A nanobody against a Dabb family protein from Oceanispirochaeta

Target sequence: MIKHVVMWTLKDKTKAEELKKAIDSMKGKISSLTDIECGINYNENADCDLVLISMHKTRQDLDAYQVDPIHKEVGVLIGGSVSSRHAVDFEY

Starting nanobody (VHH) sequence: QVQLVESGGGLVQAGGSLRLSCAASGFTYRIPVTWWYRQAPGKEREWVAAITESGRLSWYADSVKGRFTISRDNAKNTVYLQMNSLKPEDTAVYYCNVLTQTSSGGFDDYWGQGTQVTVSA

A model of the two together, with the target as the first chain:
């Protein structure tokens, strides 16, 4: 099993709920995506504003998810909305 | 040059339905997401629904989920908002909004003129 964790800082923090709903809407729509959740930072002293945690059965499924047309469309929206991106992928 | 034109607004009784259209023309860049927003008198503008360019993904504000449906016809370059089970609190000017990515990595923000929806009790 693979977890894909991405943290962002947002250009406009007031967009966090809309971006969360866009990310959450992918749940159940991509066969290579086992599960996904998106969290909005509550701690004013934290480094980042928004986190995505996705789960995949294999490394190959994570690769398929990354190039899925649905993910790419959400990715364009996210890419235009963020000022930094940090990611870690790990087996569990 | 670039234009967004909303249509389909009007007066309807509570419980009724309306279908709004947003026709886009003159855009030379991709429009990855199209939104519907609304603004009631004396209130701030709020997002209502969004749809991706392909139409494969859409999402909604909680206040309209289950009652409104966003869709698109790419042959006509038009996005629709089907509004069912309308309530007086849905009364607002409805706007479509698109973002296009600039060469500098930002977005240009385009809005239509709006269409009035009035829901009577």
């Amino acid at each position: 099993m693979i977890k894909h964790v991405v943290m962002w800082t947002l250009k406009d923090k007031t967009k966090a709920e809309e971006l969360k709903k866009a990310i959450d809407s992918m749940k159940g729509k991509i066969s290579s995506l086992t599960d996904i959740e998106c969290g909005i930072n509550y701690n004013e002293n934290a480094d980042c504003d928004l986190v995505l945690i996705s789960m995949h059965k294999t490394r190959q499924d994570l690769d398929a998810y990354q190039v899925d047309p649905i993910h790419k469309e959400v990715g364009v929206l996210i890419g235009g909305s963020v000022s930094s991106r940090h990611a870690v992928d790990f087996e569990y | 040059q670039v234009q967004l034109v909303e249509s389909g607004g009007g007066l309807v009784q509570a419980g009724g339905s309306l279908r709004l259209s947003c026709a886009a023309s003159g855009f030379t860049y991709r429009i990855p997401v199209t939104w519907w927003y609304r603004q009631a008198p004396g209130k701030e503008r709020e997002w209502v629904a969004a749809i991706t360019e392909s139409g494969r993904l859409s999402w909604y504000a909680d206040s309209v989920k289950g009652r409104f449906t966003i869709s698109r016809d790419n042959a006509k370059n038009t996005v629709y908002l089907q509004m069912n089970s309308l309530k007086p609190e849905d009364t607002a000017v409805y706007y479509c909004n698109v973002l296009t990515q600039t060469s500098s990595g930002g977005f240009d923000d385009y809005w239509g003129q709006g269409t009035q929806v009035t829901v009577s009790a």

The site is a largely helical surface of the target, where nonpolar I70, V76 and L77 lie among charged K15, E18, K21 and E73. The binder meets it with its three variable loops, CDR1 to CDR3, and part of its framework. Residues are numbered sequentially along each chain, without an antibody numbering scheme. All structures and binding effects here are predicted by computation, not measured in a laboratory.

The first candidate changes W to G at binder position 59 in CDR2, where the tryptophan lies against target K21, A22 and L77. The mutation probably leaves the binder holding the target far less tightly, with no reliable pose predicted. Glycine has no side chain, so a broad surface bridging two parts of the site is presumably lost. The starting design remains the running best.

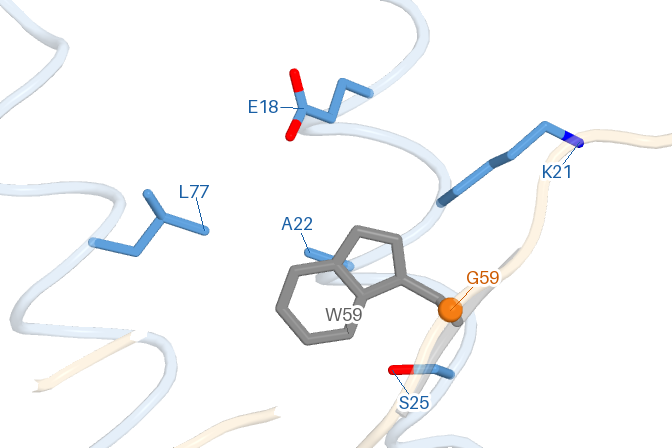
W to G at position 59, overlaid on the earlier pose near target E18, K21, A22, S25 and L77, with the old side chain gray, the new residue orange and the target blue. Dashes in these pictures mark polar contacts in a single prediction; only those that persist from model to model count as bonds in the text.

Also in CDR2 is S to N at position 54, whose serine hydrogen-bonds to target E73 through both backbone and side chain. Introducing asparagine sharply lowers predicted affinity, and the candidate is dropped. No dependable pose emerges. Asparagine can donate hydrogen bonds too, which suggests that the short reach of serine's hydroxyl matters.

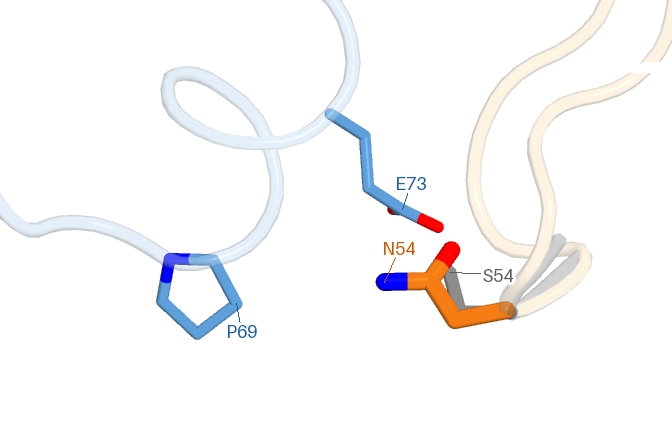
S to N at position 54, overlaid on the earlier pose near target P69 and E73.

In CDR3, a candidate changes L to F at position 99, where leucine has no lasting contact with the target. It would seem that this leaves predicted affinity far higher, and it becomes the running best. The ring packs against target K15, E18, L19 and L77, probably filling space that leucine cannot reach. Binder Q101 gains a hydrogen bond to target K11, while binder Y37 loses its bond to target K15.

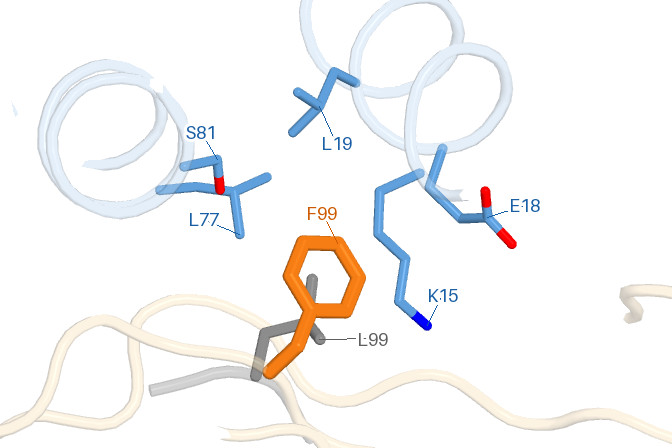
L to F at position 99, with the old binder overlaid on the new pose near target K15, E18, L19, L77 and S81.

One candidate pairs L to W at position 57 in CDR2 with F to Y at position 107 in CDR3. The leucine rests on target S25 and K29, and the phenylalanine on target K11, D12, K15 and S81. The pair is predicted to bind much less tightly and is set aside. Its placement is uncertain, and either the bulkier tryptophan or the added hydroxyl could be responsible.

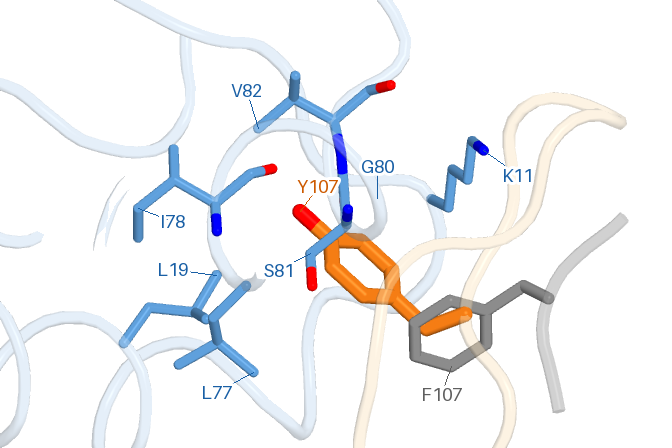
F to Y at position 107, overlaid on the earlier pose near target K11, L19, L77, I78, G80, S81 and V82.

P to V at position 32 in CDR1 comes with R to L at position 56 in CDR2. The proline touches target V76 and L77, while the arginine lies on target P69 and I70 and forms a salt bridge with E73. Introducing both raises predicted affinity, giving a new running best that retains F99. Valine keeps the proline's partners, and leucine contacts only I70. Binder W35 regains its starting contact with target L77, binder W59 hydrogen-bonds to the backbone of target E18, and binder F99 now sits on target L77 and G80. A better nonpolar fit may outweigh the lost salt bridge, though neither mutation can be credited alone.

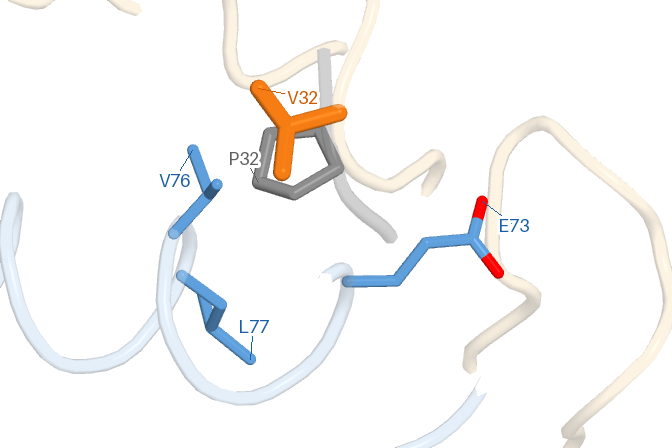
P to V at position 32, with target E73, V76 and L77.

Another candidate combines R to K at position 30 in CDR1, which only grazes target E73 and V76, with F to Y at position 99, on target L77 and G80. The pair appears to leave computed affinity lower and is not kept. Lysine makes no stable contact. Tyrosine stays on L77 and hydrogen-bonds to the backbone of G80, but binder W59 loses its bond to target E18. The new hydrogen bond may not repay the cost of taking a hydroxyl out of water.

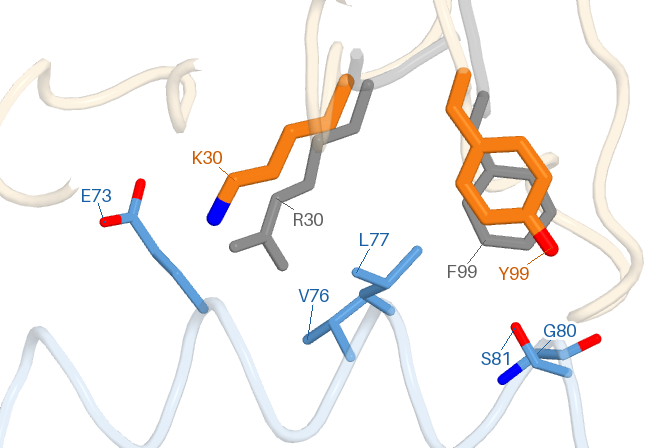
F to Y at position 99 and R to K at position 30, with target E73, V76, L77, G80 and S81.

R to T at position 30 is tried with E to G at position 53 in CDR2. The arginine brushes target E73 and V76, and the glutamate sits near the like charge of E73. The binder is expected to hold the target about as tightly, so the running best stands. Threonine has no lasting partner, while the glycine backbone hydrogen-bonds to E73. Neither original side chain seems to contribute much.

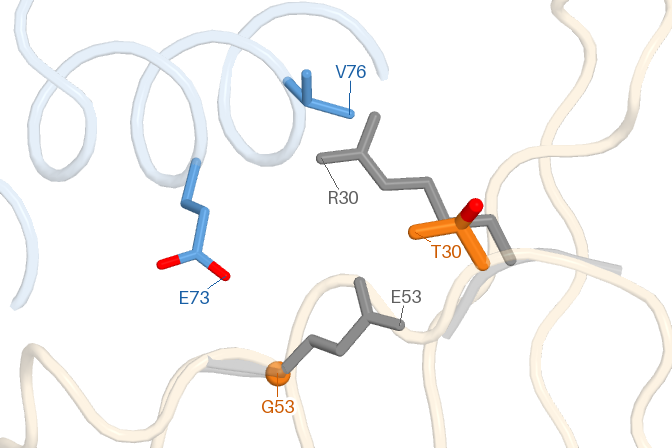
E to G at position 53 and R to T at position 30, with target E73 and V76.

S to Y at position 54 and F to R at position 99 replace a hydrogen-bond donor to target E73 and a ring on target L77 and G80. Introducing them greatly lowers predicted affinity, and both are discarded. Tyrosine packs on E73 and keeps the backbone bond but loses the side-chain one. Arginine forms a salt bridge with target E18, yet approaches positive K15 and leaves L77. Binder W35, Y37 and W47 also lose contacts. Either mutation could be costly, since each gives up a well-matched interaction.

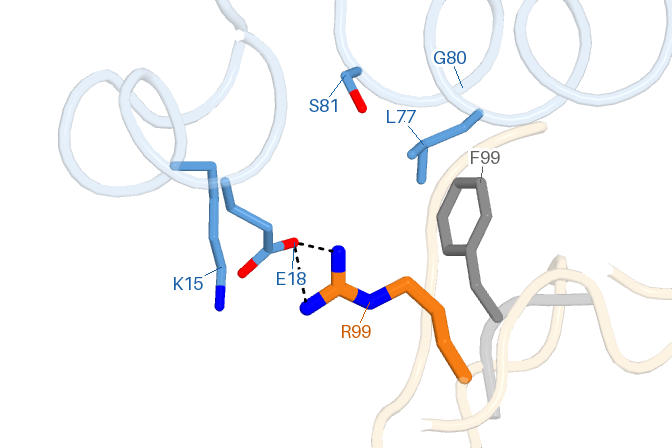
F to R at position 99, with target K15, E18, L77, G80 and S81.

E to S at position 53, beside target E73, accompanies L to F at position 56, on target I70. It would seem that predicted affinity ends up lower, and the running best is unchanged. Serine scarcely reaches E73, and phenylalanine still rests on I70. These contacts do not explain the decline.

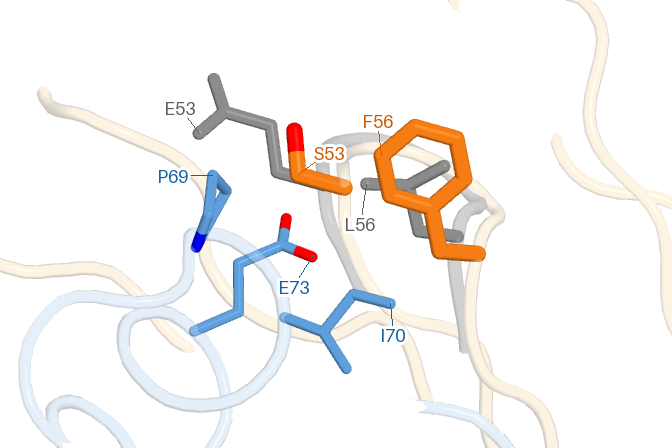
L to F at position 56 and E to S at position 53, with target P69, I70 and E73.

A candidate joins S to D at position 58 in CDR2, which skims target S25, to F to L at position 107, now lying over target V76, G79 and G80. Binding is predicted to be far less tight, and neither is retained. Aspartate remains marginal to the site. Leucine settles on target L77 and G80, and binder F99 loses G80. A flat ring may cover the exposed backbone of these glycines better, although the added charge could also matter.

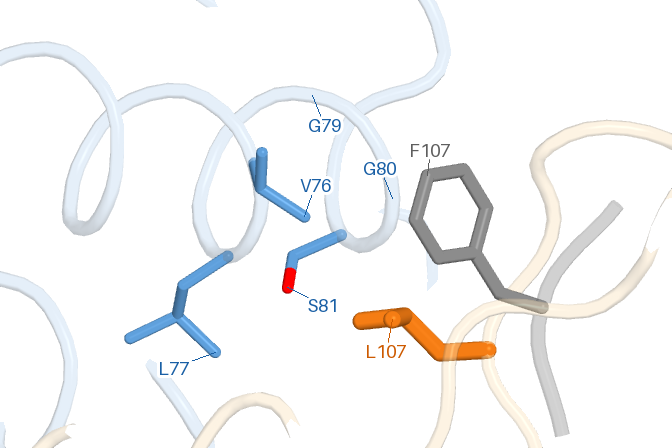
F to L at position 107, with target V76, L77, G79, G80 and S81.

T to Y at position 52 in CDR2 replaces a threonine that both packs against and hydrogen-bonds to target E73. Introducing tyrosine sharply reduces computed affinity, and the threonine stays. The complex has no trustworthy pose. The ring probably crowds the site and carries its hydroxyl too far out to make the same bond.

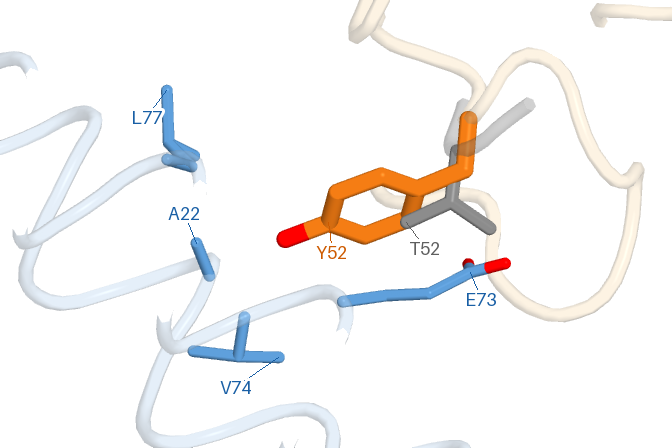
T to Y at position 52, with target A22, E73, V74 and L77.

V to A at position 33 in CDR1, on target L77, is combined with L to F at position 57, on target S25, K29 and I70. The pair appears to leave predicted affinity far lower and is dropped. Alanine hardly reaches L77. Phenylalanine adds target A22, M26 and V74 to the leucine's partners, but binder L56 loses I70. Thinner cover of L77, or a ring that displaces its neighbor, may outweigh the wider contact.

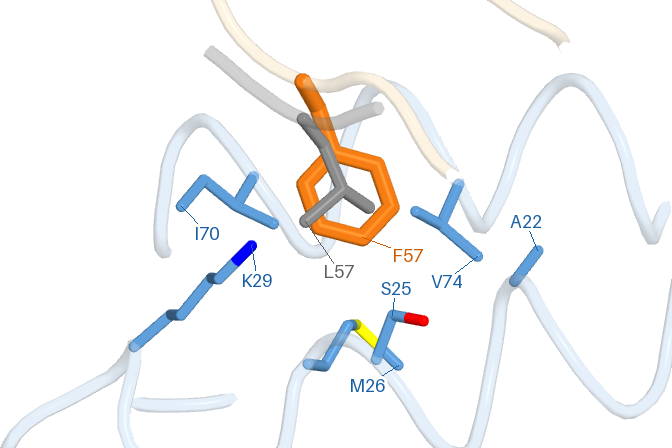
L to F at position 57, with target A22, S25, M26, K29, I70 and V74.

S to D at position 54 again replaces the serine bonded to target E73. The modelled binder holds the target far less tightly, so serine is kept. No reliable pose is found. Aspartate lacks a side-chain donor and would bring a negative charge to E73. Since neutral asparagine also fares poorly, loss of the small hydroxyl is the likely common cause.

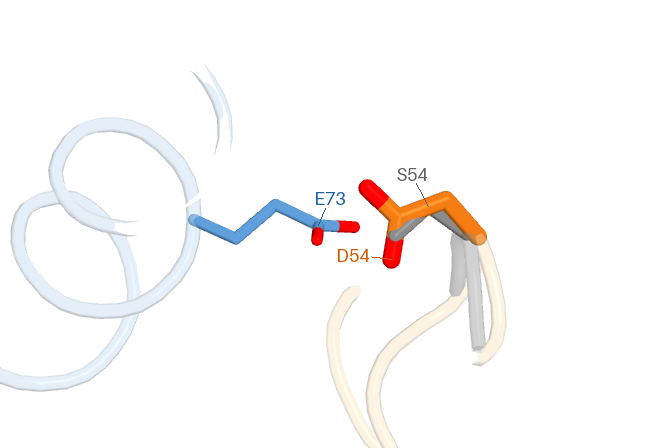
S to D at position 54, overlaid on the earlier pose near target E73.

R to K at position 30, at the fringe of target E73 and V76, is now tried alone. Introducing it keeps predicted affinity about the same, and the running best stands. Lysine again finds no steady partner. This points to tyrosine at position 99 as the cause of the decline when the two are paired.

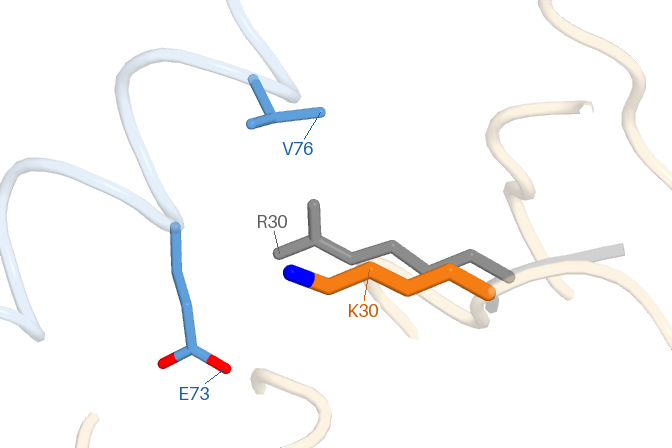
R to K at position 30, with target E73 and V76.

L to F at position 56 and L to S at position 57 alter neighboring leucines that both touch target I70, the latter also meeting S25 and K29. It would seem that they leave predicted affinity much lower, and both leucines stay. The pose is uncertain. Serine may be too small and polar to cover this patch, but the phenylalanine could share the blame.

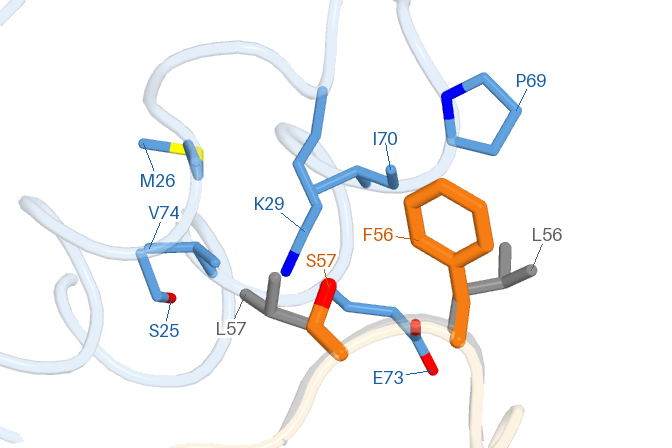
L to S at position 57 and L to F at position 56, overlaid on the earlier pose near target S25, M26, K29, P69, I70, E73 and V74.

V to I at position 33, on target L77, comes with L to E at position 57, on target S25, K29 and I70. The binder is expected to hold far less tightly, and the pair is set aside. It has no convincing pose. Glutamate would put a charge against nonpolar I70, and isoleucine might crowd L77, but the two effects cannot be separated.

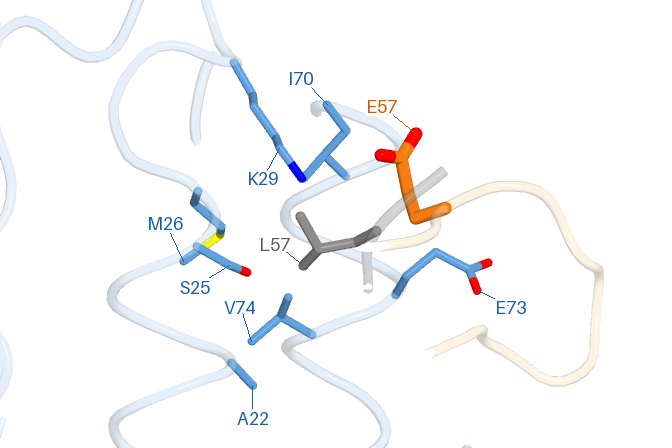
L to E at position 57, with target A22, S25, M26, K29, I70, E73 and V74.

E to G at position 53 by itself removes the negative charge near target E73. Introducing it leaves computed affinity about where it was, and it is not carried forward. The glycine backbone again hydrogen-bonds to E73. The repulsion may be mild, or its relief may be offset by a more flexible loop.

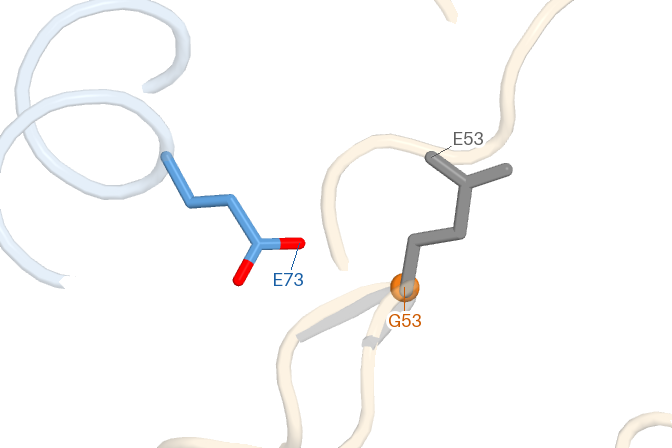
E to G at position 53, with target E73.

The best design overall carries P to V at position 32, R to L at position 56 and L to F at position 99. It is predicted to bind far more tightly than the starting nanobody, with a confidently modelled interface.

Final sequence: QVQLVESGGGLVQAGGSLRLSCAASGFTYRIVVTWWYRQAPGKEREWVAAITESGLLSWYADSVKGRFTISRDNAKNTVYLQMNSLKPEDTAVYYCNVFTQTSSGGFDDYWGQGTQVTVSA

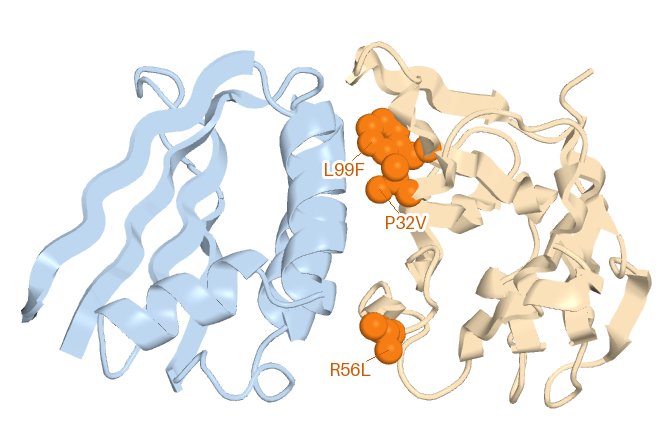
The whole final complex, with the target pale blue, the binder pale orange and the side chains that differ from the start as orange spheres.

The predictions favor a binder that surrounds target L77 with nonpolar side chains, here V32, V33, W35, W59 and F99. Position 59 needs a broad side chain such as tryptophan, and position 99 does best with phenylalanine, ahead of leucine and apparently tyrosine. Target E73 calls for small hydroxyl donors, T52 and S54 in the binder, and bulkier or acidic replacements there are best avoided. Binder L56 and L57 cover target I70, and binder F107 covers target V76, G79 and G80. Paired mutations support keeping these, though they do not isolate each one's role.

In the binder's framework, Y37 hydrogen-bonds to target E18, W47 packs on target E18 and K21, and D62 pairs with target K21, but none is tested by mutation. Binder positions 30 and 53 tolerate some change with no clear gain. Overall, the models favor well-fitted nonpolar packing beside compact hydrogen bonds to E73, and an extra salt bridge or a wider contact does not by itself make a better design.